An arginine on one of the helices of Mini-ribonuclease 3, from Bacillota, stood out at this site, a long charged side chain beside a strip of leucine, valine and proline. The starting design, a minibinder of 94 residues, laid its second and third helices across that surface.

Target sequence: MEKSVNLEKNLNDIKDRITKTYSNAQAIAMNPLALAYIGDGIYSDLIRKYLLGCGHQDVNLMTKTSINYVRASAQAQVIRVLLPELTETETRMFKRGRNTASQVPKNAAPADYRYATGFETLIGYLYLCGDLERMHELIVKSIDIINTHTS

Starting binder sequence: NNEDLAVEFMNKAMALSFKYEIKLQKAHKAGDKKAIMKLLREFARKLRATARKYEAMLEDGEDKPKYKRKIKKIARNRLAGIVDLVLKYEDELD

The two are predicted to dock like this:
Amino acid sequence: MEKSVNLEKNLNDIKDRITKTYSNAQAIAMNPLALAYIGDGIYSDLIRKYLLGCGHQDVNLMTKTSINYVRASAQAQVIRVLLPELTETETRMFKRGRNTASQVPKNAAPADYRYATGFETLIGYLYLCGDLERMHELIVKSIDIINTHTS
Amino acid sequence: NNEDLAVEFMNKAMALSFKYEIKLQKAHKAGDKKAIMKLLREFARKLRATARKYEAMLEDGEDKPKYKRKIKKIARNRLAGIVDLVLKYEDELD
């Protein structure tokens, strides 16, 4: 009984942690780099899903194509176009991520890396506070911006 | 003729950018962060409306998609420059 109860509690704790939606205030208060960490994963996942929906099934080609969307220069371009459409809170979350990004990878332009980190912080914020409709709206626009720029 | 339209749009977009750079500089000197964001949104609306007008004026032909993309690129480049200026000014006021 004791071991059985402890296992069920542990599984419920794990479930709760991966299914939790945070309040707006809780998400705003999070470490911007943790938000960017989450946002990087969510954005990459949705880009992969988008490419699958385009008819791609060669994983090597999908990986190569996805770089056009997830690389720092692409994300930085996207956020420059989206900024006028952001709410005051969304702009603040972007700026917090951008301003916290102090370590620049050697293969990225400093401004692009900071802008990309801010973009991912914004996406992570929207995801964790459960504003999925707004998150999808911004990601759809992001894909459109990249598609029309590279054409 | 589509090339002429794209050049005309570029000239209008540059003129609009210059006008708003002046407005933004004045708002920055006044310390008015609210006005800076208002000016950004206003610029973006006017720039996008002008771009859509010129895209609609493009004549049908093999080069129409090329010049539609060029107009979008010009507009996005002008917007990116103003966004960078706005973020610089807001950071200086923070």

All structures and outcomes here were computed, with each mutation's effect inferred from a prediction of the interface and none measured.

In the starting model, the binder's second helix rested on the target's P84, and its R48 paired with the target's E85. The third helix ran from the target's C-terminus, past that arginine, R80, to the target's K95 and R98. Each round mutated the best design so far, called the baseline.

## Round 1: N11 and R76

When N11→K/R76→H was applied, contact with the target was predicted to strengthen greatly, and this variant became the baseline. Position 11, in the binder's first helix, made no steady contact as either residue. In the third helix, R76 had lain against the target's V81, I145 and T148 and hydrogen-bonded to the I145 backbone. Histidine kept the packing, extended it to the target's H149 and moved its hydrogen bond there. The binder's R69 and K73 also settled against T148, while its L87 lost touch with K95.

A compact ring with polar nitrogens plausibly suited this partly greasy, partly polar patch. That made H76 the likelier cause, though the two mutations were never separated.

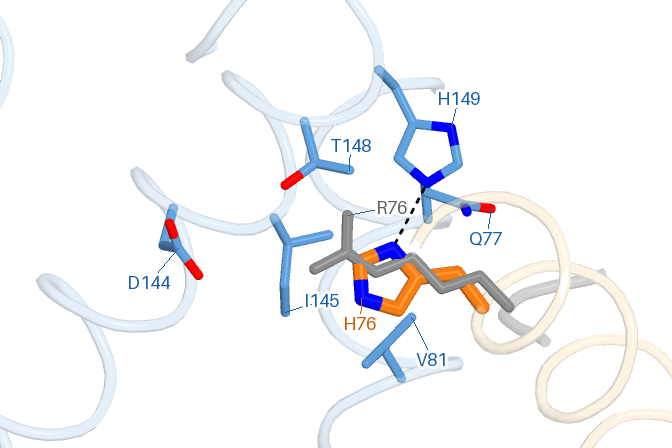
Binder mutation R76→H near target V81, I145, T148 and H149, with the old side chain in gray, the new one in orange and target residues in blue. Throughout, dashed lines are the polar contacts of just the one model drawn; a bond that most other predictions lack is treated as absent in the text.

## Round 2: L40

Judged against the baseline, L40→N conferred improved predicted binding, and it was carried forward. In the second helix, the leucine had packed against the target's L83 and P84, which the asparagine only grazed. The binder's L79 also left P84, and its D84 lost a hydrogen bond to the target's Y115. These losses did not explain the gain, but a large hydrophobic residue was apparently unnecessary here.

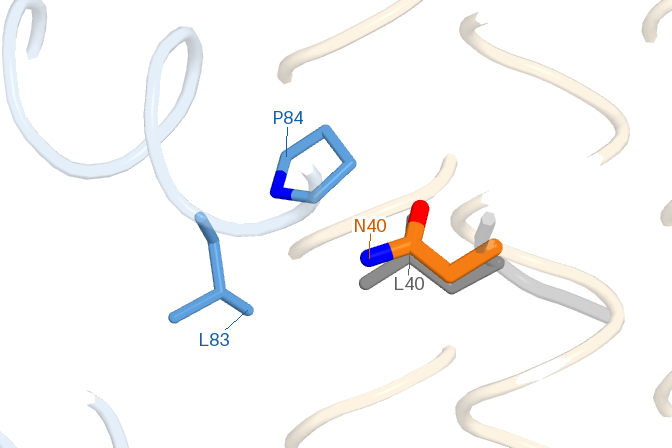
Binder mutation L40→N beside target L83 and P84.

## Round 3: M37 and K73

The binder bearing M37→H/K73→T underperformed the baseline in the prediction and was set aside. Position 37, in the second helix, only brushed the target's T91 either way. In the third helix, K73 had lain along the target's T148 and H149, whereas the shorter threonine reached only H149. New packing on the target's P84 and a restored bond to Y115 did not compensate. Lost reach at 73 was a reasonable suspect, though a cost from H37 could not be excluded.

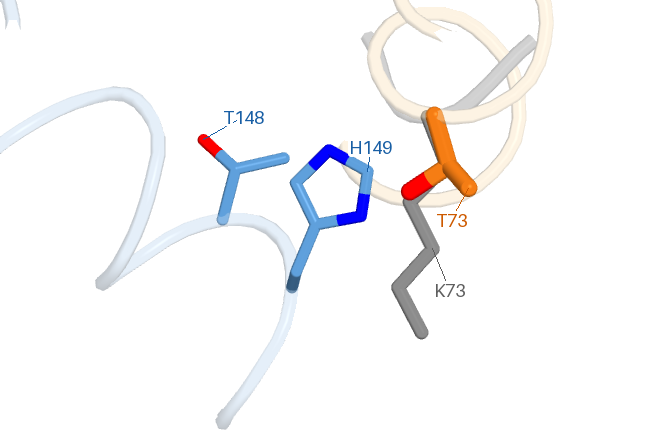
Binder mutation K73→T beside target T148 and H149.

## Round 4: R69 and K73

Our calculations indicated that R69→T/K73→R was about neutral toward complex formation, so the baseline stayed. Threonine at 69, in the third helix, largely gave up the arginine's packing against the target's T148 and S151. Arginine at 73 stayed on H149 and hydrogen-bonded to the backbone of T148 and S151. Either both changes were mild, or the new bonds offset the lost packing.

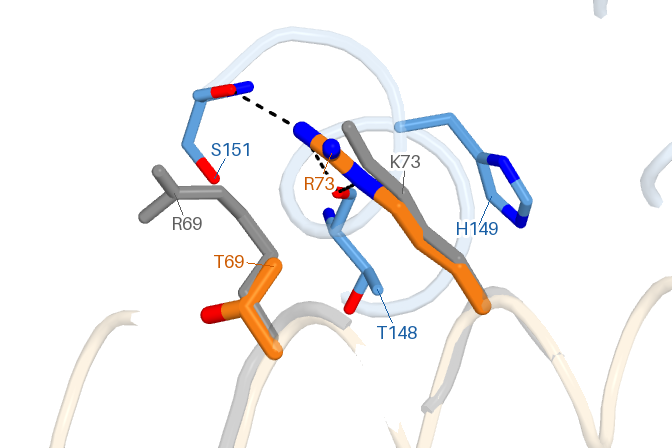
Binder mutations R69→T and K73→R near target T148, H149 and S151.

## Round 5: R69 and D84

The modelled interaction of the R69→T/D84→V variant lost a great deal of strength against the baseline, and the pair was dropped. T69 again made only glancing contact with the target's T148 and S151. The binder's D84, in the third helix, had packed against the target's R80 and formed a salt bridge with it. Valine, with no charge to offer, hardly met that arginine. Since T69 had been tolerated in round 4, albeit alongside R73, the broken bridge was the more probable cause.

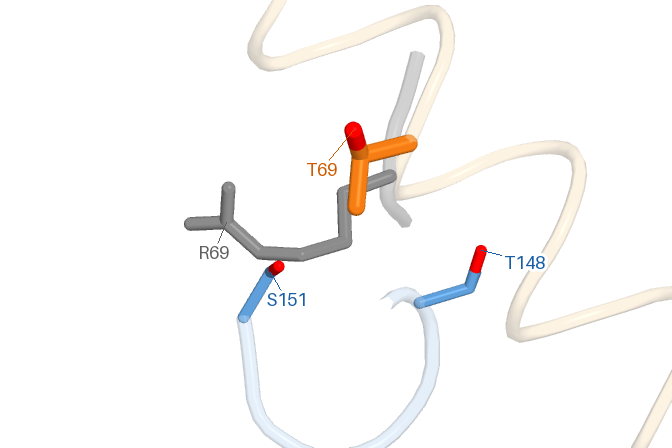
Binder mutation R69→T near target T148 and S151.

## Round 6: E90

When E90→R was applied, binding was predicted to weaken sharply, and the baseline was kept. Near the end of the third helix, E90 had formed a salt bridge with the target's K95. The variant could not be placed reliably, so its contacts were unknown. Presumably the reversal replaced attraction with repulsion, on a surface that also carried the target's R98.

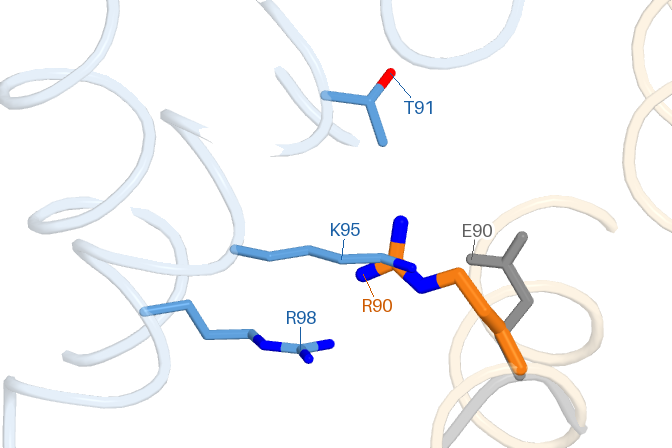
Binder mutation E90→R, laid onto the earlier design's pose, near target T91, K95 and R98.

## Round 7: R48 and A80

Judged against the baseline, R48→V/A80→W conferred greatly diminished predicted binding and was not retained. The binder's R48 had bridged to the target's E85 and hydrogen-bonded to the V81 backbone, and valine held no steady contact. In the third helix, tryptophan lay against the target's R80, as the alanine had. So large a ring may have crowded that spot, but this round alone could not distinguish crowding from the loss of R48.

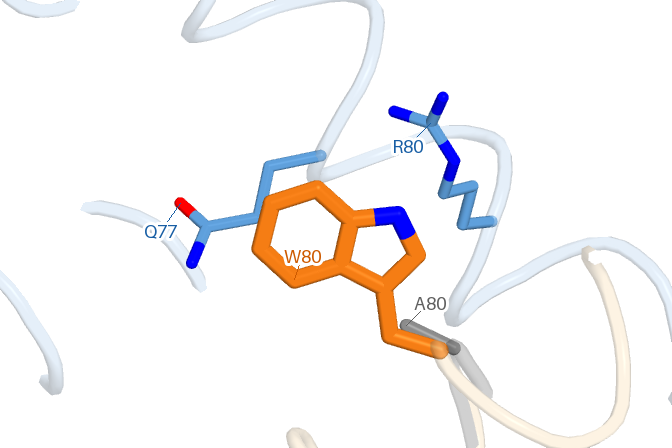
Binder mutation A80→W near target Q77 and R80.

## Round 8: R69

The binder bearing R69→K was predicted to perform much like the baseline, which remained in place. Lysine kept the packing on the target's T148 and traded contact with S151 for a hydrogen bond to the T150 backbone. The end of the target's chain seemed to accommodate either long, basic side chain.

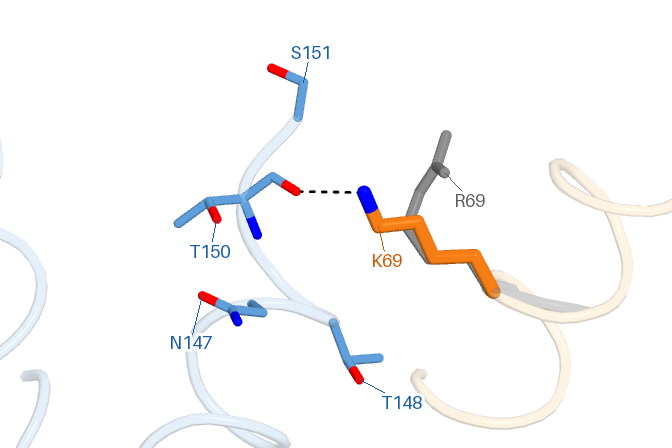
Binder mutation R69→K near target N147, T148, T150 and S151.

## Round 9: K68

Our calculations indicated that K68→A left complex formation essentially unaffected, and it was not adopted. Although this position lay in the third helix beside R69, neither lysine nor alanine engaged the target steadily, which fitted the lack of effect.

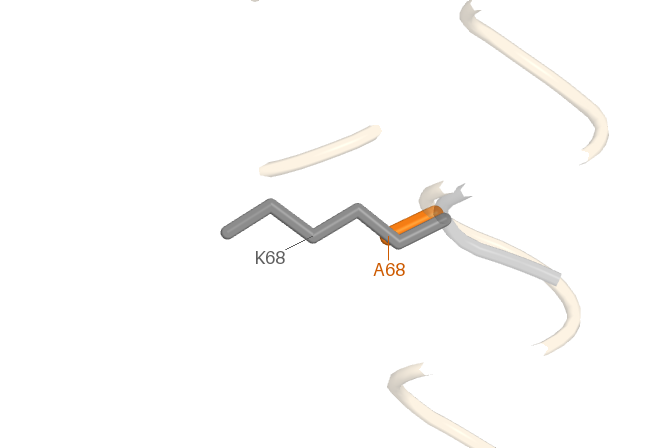
Binder mutation K68→A, with no target residue close enough to be drawn.

## Round 10: R48 and K72

The modelled interaction of the R48→W/K72→Q variant kept about the strength of the baseline, without replacing it. Tryptophan at 48 lost the arginine's contacts with the target's V81 and E85. In the third helix, K72 had packed against the target's T148, and glutamine hydrogen-bonded to it instead. The binder's N40 also gained packing on P84.

Unless those gains masked a loss, the R48 salt bridge mattered less than its appearance suggested. By inference, that shifted suspicion for round 7 toward A80→W.

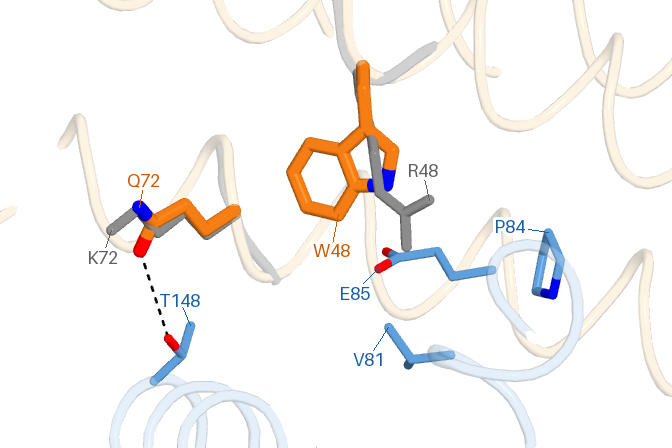
Binder mutations R48→W and K72→Q near target V81, P84, E85 and T148.

## Round 11: E55 and N77

When E55→Q/N77→K was applied, binding was predicted to strengthen, and the variant became the baseline. Position 55, in the second helix, had no steady contact before or after. In the third helix, N77 had skimmed the target's Q77 and H149, and lysine made no lasting contact. The visible gain lay elsewhere, in a new salt bridge between the binder's K72 and the target's D144. Both mutations made the binder more positive, which may have encouraged that pairing, but neither could be credited alone.

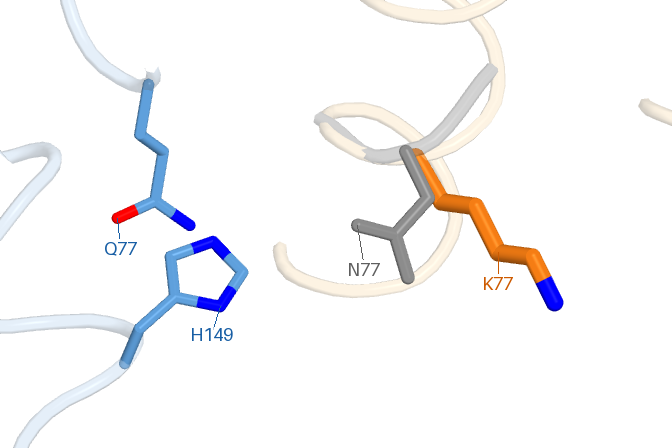
Binder mutation N77→K near target Q77 and H149.

## Round 12: H76

Judged against the baseline, H76→L conferred much poorer predicted binding and was discarded. The histidine had nestled among the target's V81, I145, T148 and H149, hydrogen-bonding to the last. No dependable pose emerged with leucine. Both arginine and histidine had combined packing with a hydrogen bond here, so hydrophobic bulk alone was probably insufficient.

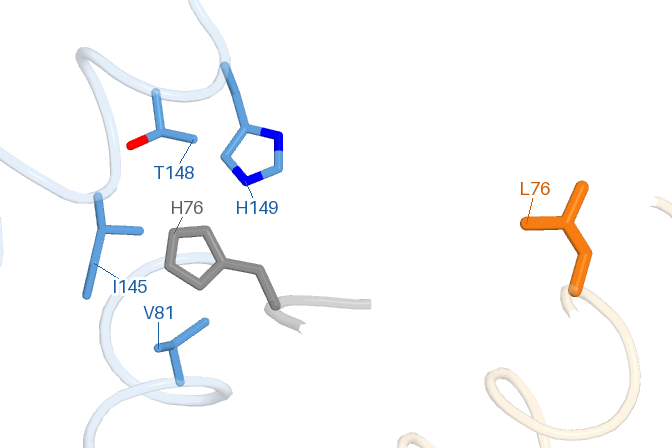
Binder mutation H76→L, laid onto the earlier design's pose, near target V81, I145, T148 and H149.

## Round 13: K72

The binder bearing K72→I fell far short of the baseline in the prediction and was not kept. The lysine had bridged to the target's D144 and packed on T148, while the variant's placement was too uncertain to read. Glutamine had been tolerated in round 10, alongside W48 and before the bridge formed. The position therefore seemed to need a flexible side chain with a polar tip, which branched, nonpolar isoleucine could not supply.

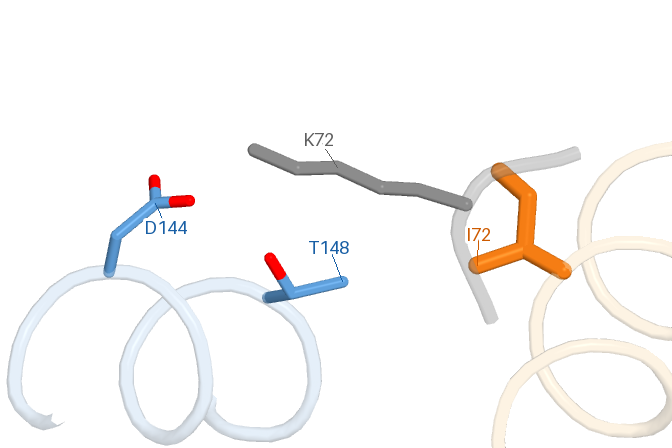
Binder mutation K72→I, laid onto the earlier design's pose, near target D144 and T148.

## Round 14: K73 and D84

Our calculations indicated that K73→Q/D84→K strongly disfavored complex formation, and the baseline stood. Glutamine at 73 stayed against the target's H149 and exchanged packing on T148 for a hydrogen bond to its backbone. Lysine at 84 lost the bridge to the target's R80 and found no other partner. With a positive charge now where R80 had met an acid, this echoed round 5 and pointed to position 84, though it was never mutated alone.

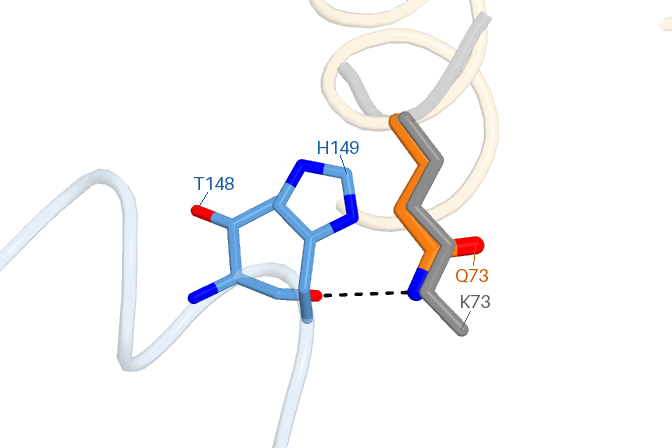
Binder mutation K73→Q beside target T148 and H149.

## Round 15: K73 and D91

The modelled interaction of the K73→I/D91→Y variant lost strength against the baseline, so neither mutation was carried forward. Like threonine earlier, isoleucine at 73 kept the target's H149 but lost T148. At the end of the third helix, tyrosine gave up D91's salt bridge to the target's R98 and only brushed R98 and N99. New hydrogen bonds from the binder's K72 to T148 and its D84 to Y115, with E90 packing on K95, did not make up the difference. Either mutation could have been responsible.

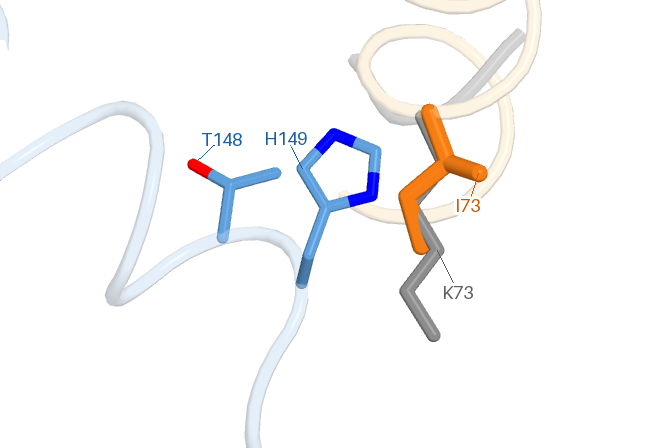
Binder mutation K73→I beside target T148 and H149.

## What the target favored

The best design overall came from round 11 and carried N11→K/L40→N/E55→Q/R76→H/N77→K. Its interface was modelled with confidence, and it was predicted to bind far better than the start.

Final binder sequence: NNEDLAVEFMKKAMALSFKYEIKLQKAHKAGDKKAIMKLNREFARKLRATARKYQAMLEDGEDKPKYKRKIKKIAHKRLAGIVDLVLKYEDELD

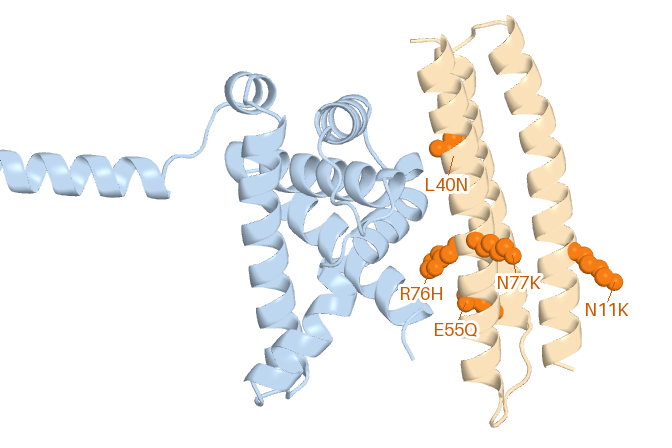
The whole final complex, with the target in pale blue, the binder in pale orange and side chains that differ from the start as orange spheres.

The predictions favored a third helix matched to the target's charges, with D84 facing R80, E90 facing K95, K72 reaching D144 and, less certainly, D91 facing R98. At binder position 76 they favored histidine, which could both pack and hydrogen-bond by the target's H149. At 73 they leaned toward a long, basic residue, and at 80 a small one, though both inferences came from paired mutations.

The binder's V83 and L87 covered the target's L83, with L87 also on F94 and Y115, but neither was tested. Binder positions 48, 68 and 69 looked more forgiving, and asparagine was preferred to leucine at 40. The changes to avoid, on these predictions, were removing or reversing the acids at 84 and 90, placing purely hydrophobic side chains at 72 or 76, and probably adding bulk at 80.